The site on this bacterial deazaflavin-dependent oxidoreductase, a member of the nitroreductase family, poses a mixed chemical problem. Nonpolar side chains on its strands lie close to hydrogen-bonding groups and positively charged arginines, so a binder meets greasy and strongly hydrated surfaces side by side. The binder here is a 126-residue nanobody. All structures and outcomes below are computed predictions, and none has been checked by experiment.

Target sequence: MPARISTPNLEVEFFRMLNRVVEPMVRVGVGSPRIVPTGFVVVETVGRKSGTPRRSPLAATRIGEHVIVATFRGNRSQWVRNLAARPRTRYWIRGRVREARAFVMFEGKRFRVPKSLPPSMQRVVRLLAPYTRAGWAFAVLSPPRSAGRS

Starting nanobody: EVQLVESGGGLVQAGDSLRLSCTASGRTSSISQVAWFRQAPGKEREFVSVILLRIRFTDYADSVRGRFSISADSAKNTVYLQMNSLKPEDTAVYYCAVITRFGFELGDDESDFDHWGQGTQVTVSS

Structure prediction before any mutation:
């Protein structure tokens, strides 16, 4: 399916969308999650048909310890469907590997906002979710939750 | 206002190698990805290979993986497609295409690419 989103600078629109989430949190003094463009990360997925690892370079934005990747192609992008099927994964950022659990959003997939995410990230998810109906897909890559909490 | 010129096509025998070149001119600093597509007679144009220039990440269609290699020489504004172990089914017009806007991921469909070359014919006889 061709993307319905055309011609505007998609990076600028994406960052404007994310900033709408962060700005109110700064005003209430909750501690500012920094929105940091990180360039490209390489995300490993497992192909649903082949069963083999695949590498996908994705433009990424870091918010605290979480990384958001996106595509305006929705679930036409194979990485979207592969991560949804197997959300435990890893990614490389500036040559360093990180373990991750993915939360994936795209049109036609029902989901609940994960309660394991910090409240700030739950807000990000709620603000991104409507954009899935406009053809976007997103994944939030988070550290695995059990290792670092206690 | 990016212009692309492919070269290096020709007639070769099965098993031979051939290297295609795609040279860019104009606003070349805006180019973020370069891809090769091909169109065989009577078939739709299909993806062959892509390179994301900033991190030099490469990808290939399954039909050419292991035989074809894409690379870039930024000093010459040129991207190459090295085609080894050529087969008659590789016969096609090969097109260079670029993305000159920000993209969140690799392009893999014709509509992702906003500038195209004229194509170069590759013919592989058995």
């Amino acid at each position: 399916m061709p993307a319905r989103i055309s011609t505007p600078n998609l990076e600028v629109e994406f960052f404007r969308m994310l900033n709408r989430v962060v700005e109110p949190m700064v005003r209430v003094g909750v501690g500012s999650p920094r929105i940091v463009p990180t360039g490209f990360v390489v995300v490993e997925t497992v192909g649903r048909k082949s069963g083999t690892p695949r590498r996908s370079p994705l433009a990424a934005t870091r918010i605290g310890e979480h990384v958001i990747v996106a595509t305006f192609r929705g679930n036409r992008s194979q990485w979207v469907r592969n991560l949804a099927a197997r959300p435990r994964t890893r990614y490389w950022i500036r040559g360093r590997v990180r373990e991750a659990r993915a939360f994936v959003m795209f049109e036609g997939k029902r989901f609940r906002v994960p309660k394991s995410l910090p409240p700030s990230m739950q807000r990000v998810v709620r603000l991104l979710a409507p954009y899935t109906r406009a053809g976007w897909a997103f994944a939030v890559l988070s550290p695995p939750r059990s290792a670092g909490r206690s | 206002e990016v212009q692309l010129v492919e070269s290096g096509g020709g007639l070769v025998q099965a098993g031979d190698s051939l290297r295609l070149s795609c040279t860019a001119s104009g606003r070349t600093s805006s180019i973020s990805q370069v891809a090769w597509f091909r169109q065989a007679p009577g078939k739709e144009r299909e993806f062959v290979s892509v390179i994301l220039l900033r991190i030099r990440f490469t990808d290939y269609a399954d039909s050419v993986r292991g035989r074809f290699s894409i690379s870039a020489d930024s000093a010459k504004n040129t991207v190459y497609l090295q085609m080894n172990s050529l087969k008659p089914e590789d016969t096609a017009v090969y097109y260079c295409a670029v993305i000159t806007r920000f993209g969140f991921e690799l392009g893999d469909d014709e509509s992702d690419f906003d500038h195209w070359g004229q194509g170069t014919q590759v013919t592989v006889s058995s």

Numbering runs sequentially along each chain and follows no antibody scheme. Initially, the binder meets the target through Leu52 and Phe57 in its CDR2 loop, and through Phe102, Phe104, Glu105, Leu106, Asp108 and Asp112 in CDR3. Each mutant is made from, and compared with, the baseline, meaning the best design up to that point.

Asp112→Gly in the binder is predicted to weaken binding greatly. The aspartate forms a salt bridge with target Arg73, and the mutant cannot be placed reliably on the target. Glycine removes the charge and may also make CDR3 more flexible.

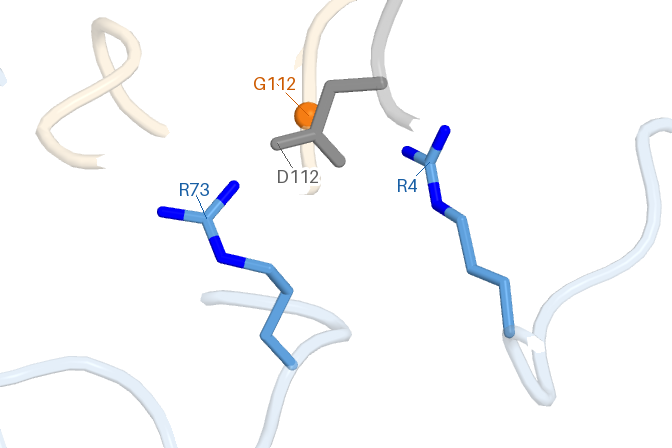
Asp112→Gly near target Arg4 and Arg73, with the old side chain in gray, the new residue in orange and target residues in blue. In every panel, a dashed line is a polar contact in that particular model; only those that persist from model to model count as bonds in the text.

With Leu106→Phe, the binder's modelled hold loosens sharply. Leucine rests against target Pro57, whereas the mutant has no dependable binding geometry. The larger, rigid ring may fit this space poorly.

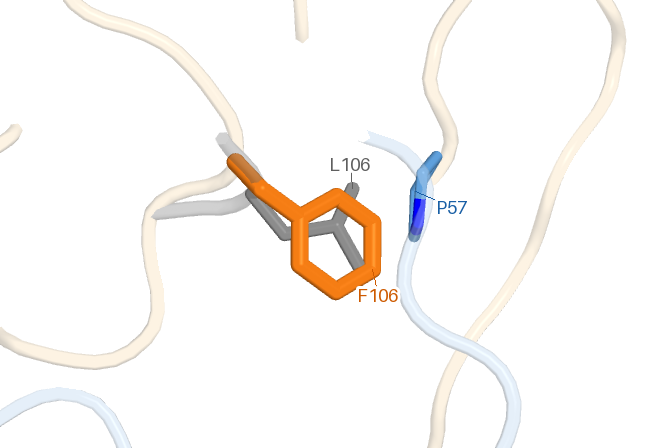
Leu106→Phe beside target Pro57, overlaid on the baseline pose.

In this binder, Phe57→Ser greatly reduces predicted binding. The CDR2 ring covers target Val42, Arg55 and Pro57, a strand surface that serine is probably too small and polar to bury. No convincing complex emerges.

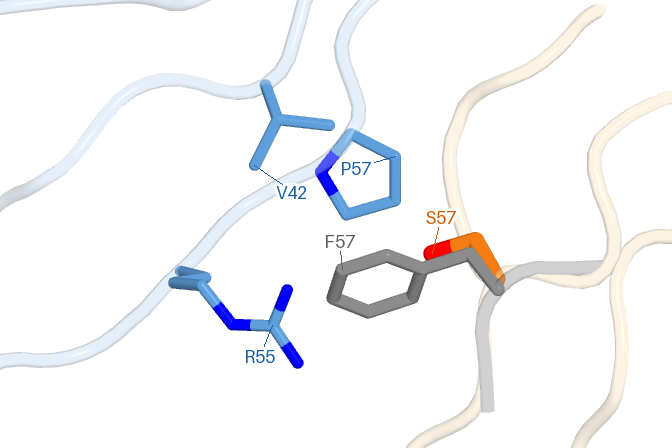
Phe57→Ser on the baseline pose, with target Val42, Arg55 and Pro57.

Phe57→Glu, at the same position, is expected to weaken binding severely, and it leaves the pose uncertain. Although target Arg55 is nearby, an opposite charge apparently cannot replace the packing of the ring.

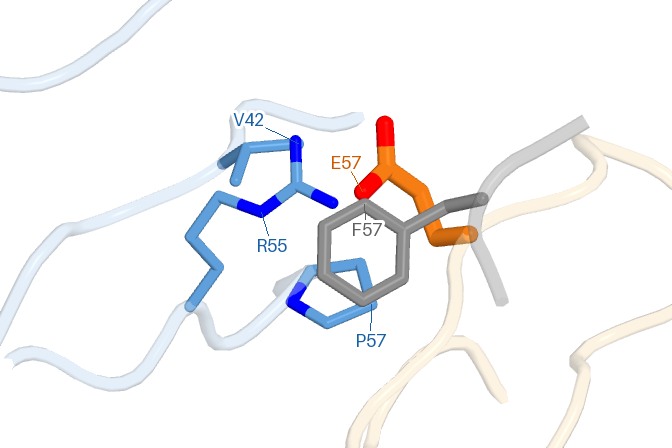
Phe57→Glu with target Val42, Arg55 and Pro57.

With Leu106→Ile, the computed hold is far looser. The contact with target Pro57 can no longer be assessed because the binder's placement is unreliable. Isoleucine matches leucine in size and greasiness but branches nearer the backbone, which suggests that shape matters here.

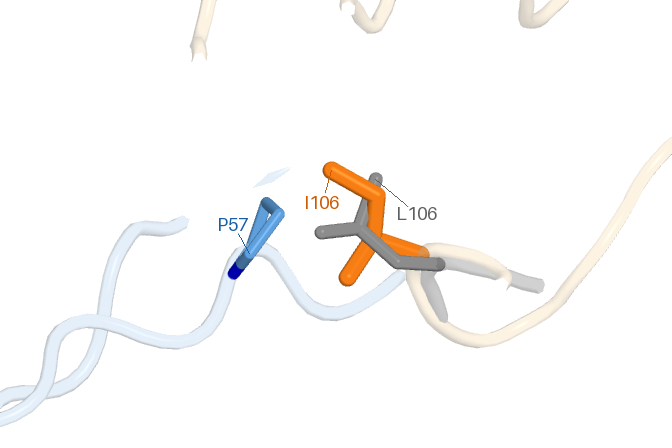
Leu106→Ile next to target Pro57.

In the binder's CDR3, Gly107→Asp sharply reduces modelled binding. Glycine only grazes target Arg73, and although aspartate could in principle pair with that arginine, no well-defined complex results. The loop may need glycine's small size or backbone freedom.

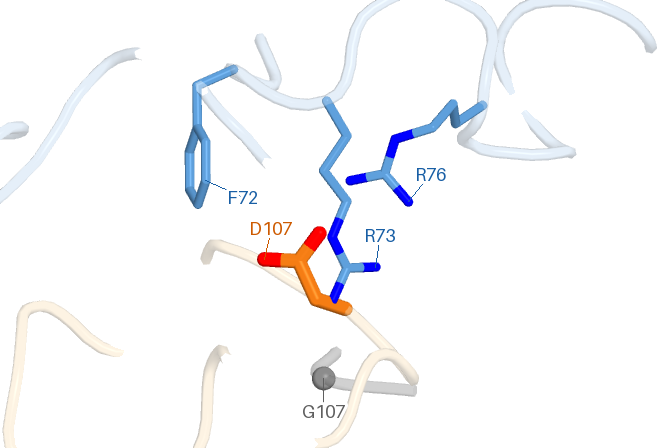
Gly107→Asp superimposed on the baseline pose, with target Phe72, Arg73 and Arg76.

Phe104→Trp in the binder weakens predicted binding. Phenylalanine sits among target Leu10, Glu11, Phe14, Ala59, Ala70 and Trp136, and its backbone hydrogen-bonds to that of Ala59. The mutant's pose is uncertain, perhaps because the indole is too bulky for these surroundings.

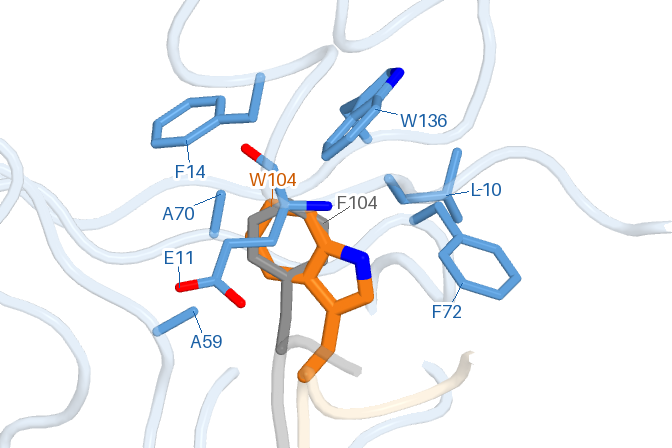
Phe104→Trp among target Leu10, Glu11, Phe14, Ala59, Ala70, Phe72 and Trp136.

With Leu52→Thr, the expected hold on the target loosens greatly. This CDR2 leucine lies against target Phe40 and Pro57. The mutant yields no trustworthy pose, so what the shorter, more polar threonine does there is unclear.

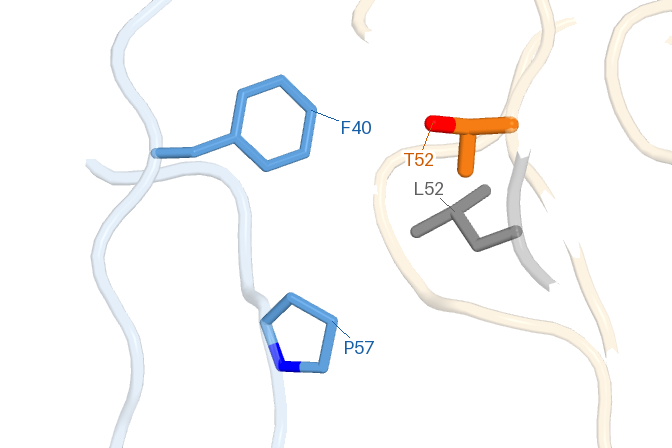
Leu52→Thr with target Phe40 and Pro57.

In this binder, Glu105→Tyr severely reduces computed binding. Glutamate hydrogen-bonds to target Thr71, Ser77 and Trp79, and it lies against Arg73 in a salt bridge. A bulky, neutral phenol probably cannot reproduce this network, and the mutant has no clear placement.

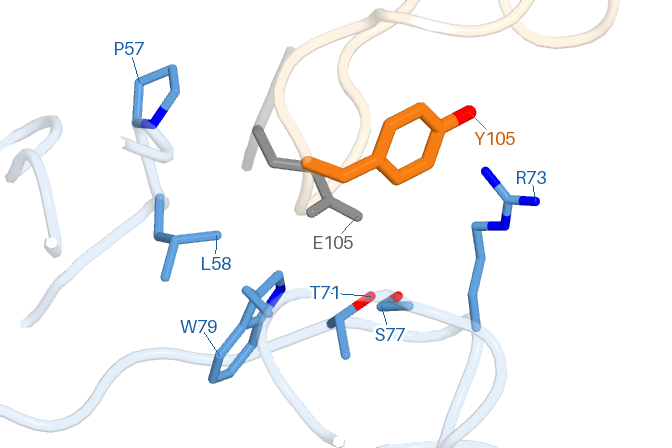
Glu105→Tyr with target Pro57, Leu58, Thr71, Arg73, Ser77 and Trp79.

Leu52→Asn in the binder is predicted to strengthen binding greatly, and this mutant replaces the starting design as the baseline. Asparagine makes no lasting target contact. Instead, the pose shifts and binder Ile55 takes over the packing against target Phe40 and Pro57. Binder Phe102 leaves target Ala59, binder Phe104 loses its contact with Phe14 and its backbone bond to Ala59, and binder Arg65 approaches the like-charged target Arg54. The benefit may come from the overall reseating, but the contacts do not explain why asparagine permits it and threonine does not.

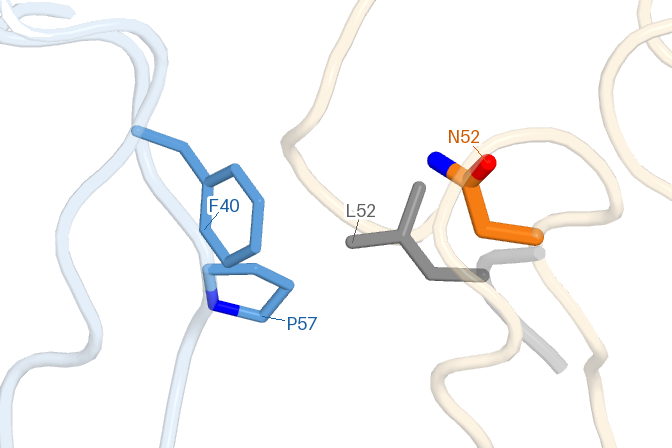
Leu52→Asn with target Phe40 and Pro57.

With Thr100→Ile, the modelled hold is essentially unchanged. The pose moves, but neither side chain at this CDR3 position touches the target consistently. The baseline keeps threonine.

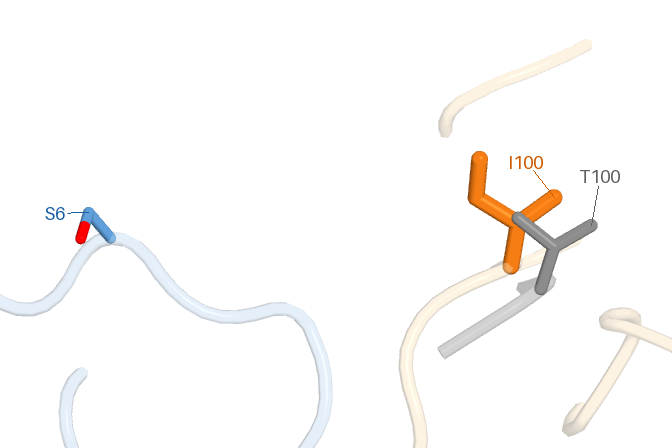
Thr100→Ile with target Ser6.

In this binder, Glu110→Leu does not appreciably alter predicted binding. Again the pose shifts while neither residue engages the target steadily, which may be why this CDR3 charge is dispensable. The change is not kept.

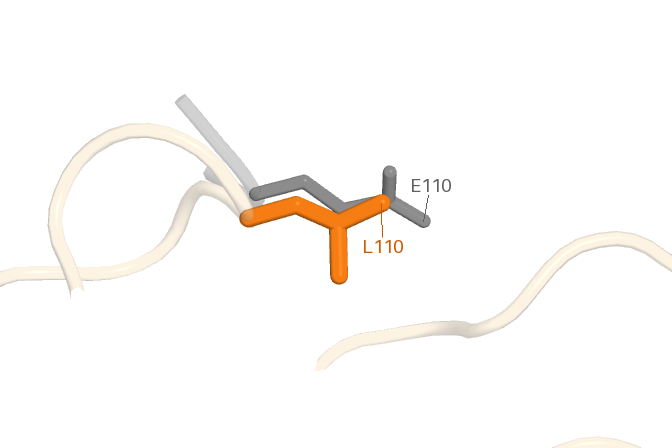
Glu110→Leu, with no target residue near enough to be drawn.

Gly103→Glu in the binder strengthens computed binding and joins Asn52 in the baseline. Where glycine only brushes target Glu11, glutamate lies against Leu10 and forms a salt bridge with Arg73. As the pose adjusts, binder Phe102 gains a backbone hydrogen bond to target Leu10, and binder Phe104 settles against target Glu11. These gains appear to outweigh two costs at target Arg73, which loses its bridge to binder Asp108 and comes close to the positive charge of binder Arg101.

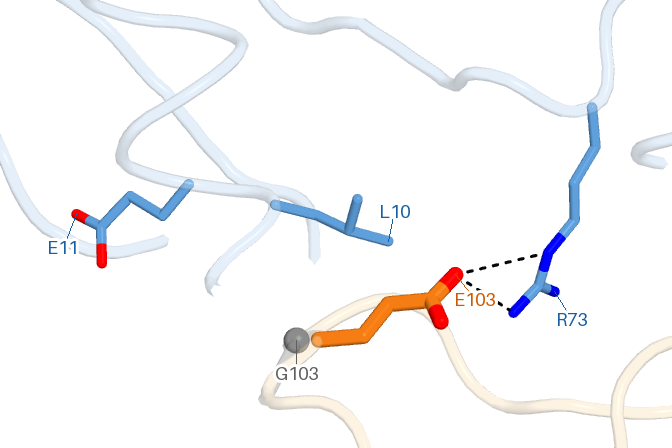
Gly103→Glu with target Leu10, Glu11 and Arg73.

With Asp112→Gly, now made on this baseline, the predicted hold loosens sharply. Here the aspartate bridges both Arg73 and Arg76 of the target, whereas glycine has no stable contact. Binder Phe102 and Glu103 also lose their interactions with target Leu10, suggesting that Asp112 helps to position the wider loop.

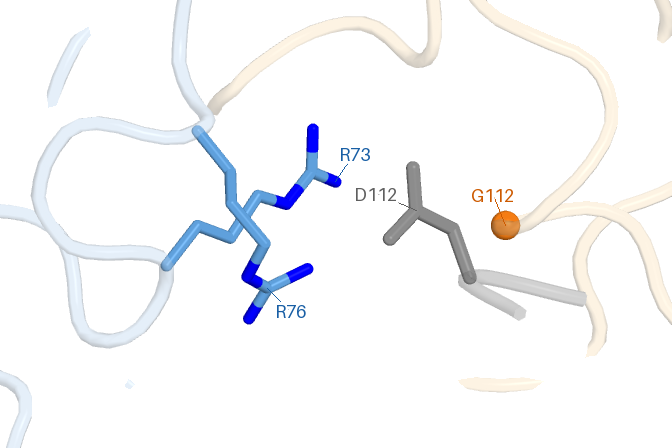
Asp112→Gly with target Arg73 and Arg76.

In this binder, Leu106→Tyr greatly reduces expected binding. Tyrosine preserves both the packing against target Pro57 and a backbone hydrogen bond to Arg73. Binder Phe104 and Asp112 gain packing against those target residues, respectively, but framework Asp62 loses its salt bridge to target Arg54. The local contacts do not account for so large a drop.

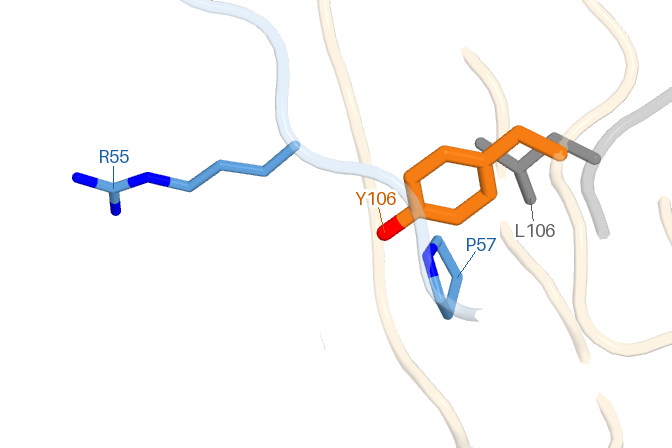
Leu106→Tyr with target Arg55 and Pro57.

Gly107→Leu in the binder weakens modelled binding. Leucine presses against target Arg73, which glycine scarcely reaches. That arginine exchanges its bridge to binder Glu103 for one to Asp108 and is no longer near binder Arg101. Binder Phe57 gains contact with target Phe40, while the backbone bond between binder Phe102 and target Leu10 disappears. The added packing seems to cost a more favorable loop arrangement.

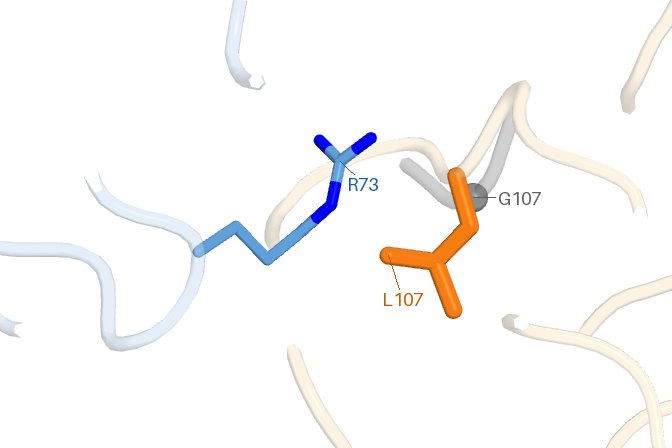
Gly107→Leu beside target Arg73.

With Leu106→His, the computed hold becomes far looser. Histidine retains leucine's contacts with target Pro57 and Arg73, but binder Glu105 loses its backbone hydrogen bond to Arg73, and binder Asp112 loses its bridge to target Arg76. Taken with the other substitutions here, this suggests that leucine's shape helps to seat the surrounding interface.

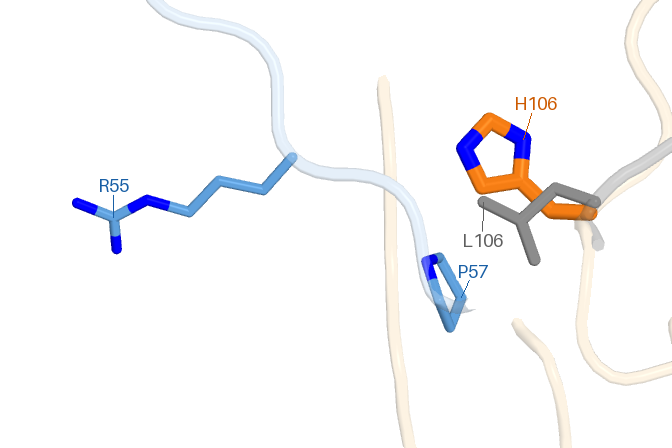
Leu106→His with target Arg55 and Pro57.

In this binder, Glu103→Phe sharply reduces predicted binding. The ring lies against target Glu11 and Phe72, giving up the Leu10 contact and the Arg73 salt bridge, and neighboring binder Phe102 loses its interactions with target Asn9 and Leu10. Binder Asp59 and Asp108 gain bridges to target Arg54 and Arg73, respectively, and binder Arg101 no longer sits near Arg73, but these gains apparently do not compensate.

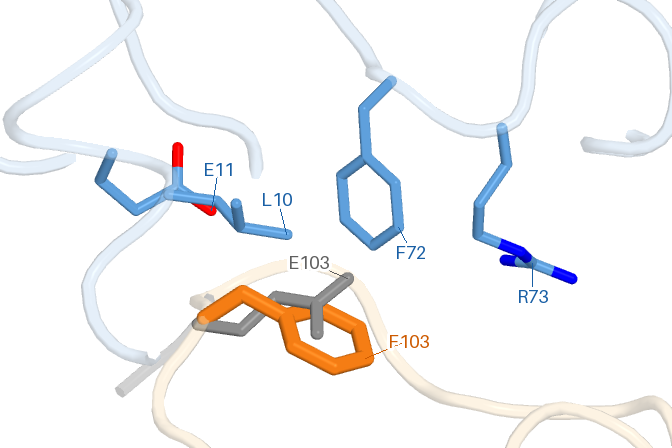
Glu103→Phe with target Leu10, Glu11, Phe72 and Arg73.

The best design overall is Leu52→Asn + Gly103→Glu. It is predicted to bind far better than the starting nanobody, and its interface is modelled with confidence.

Final sequence: EVQLVESGGGLVQAGDSLRLSCTASGRTSSISQVAWFRQAPGKEREFVSVINLRIRFTDYADSVRGRFSISADSAKNTVYLQMNSLKPEDTAVYYCAVITRFEFELGDDESDFDHWGQGTQVTVSS

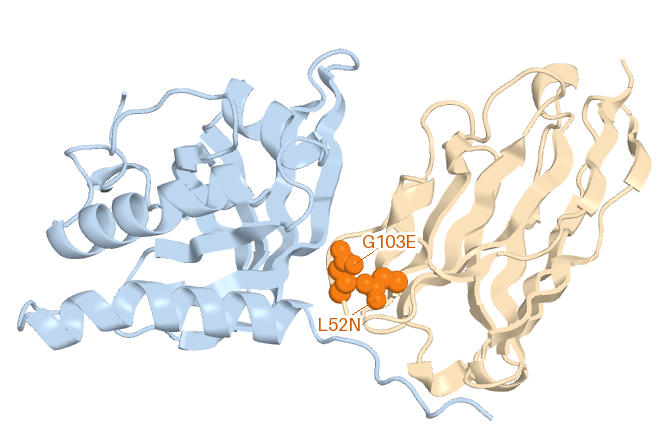
The whole final complex, with the target in pale blue, the binder in pale orange and the side chains of Leu52→Asn + Gly103→Glu as orange spheres.

Against this target, the predictions favor nonpolar cover for the strands and well-placed carboxylates for the arginines. In CDR2, Ile55 covers target Phe40 and Pro57, and the aromatic Phe57 spans target Val42, Arg55 and Pro57. Asparagine is preferred at binder position 52, seemingly for an indirect effect on the pose. In CDR3, Phe104 lies against target Glu11, Gly39, Phe40, Leu58 and Ala59, Leu106 rests on target Pro57, and the backbone of Phe102 pairs with target Pro8 and Leu10.

The favored acidic residues are binder Glu103, Glu105 and Asp112, which converge on target Arg73, with Glu105 also hydrogen-bonding to target Thr71, Ser77 and Trp79. Binder Asp109 and Asp112 engage target Arg76, and framework Asp62 pairs with target Arg54. In the binder, the predictions disfavor removing the acids at 103, 105 or 112, placing serine or glutamate at 57 or threonine at 52, enlarging Phe104, replacing Leu106 with a ring or isoleucine, and adding a side chain such as aspartate or leucine at Gly107.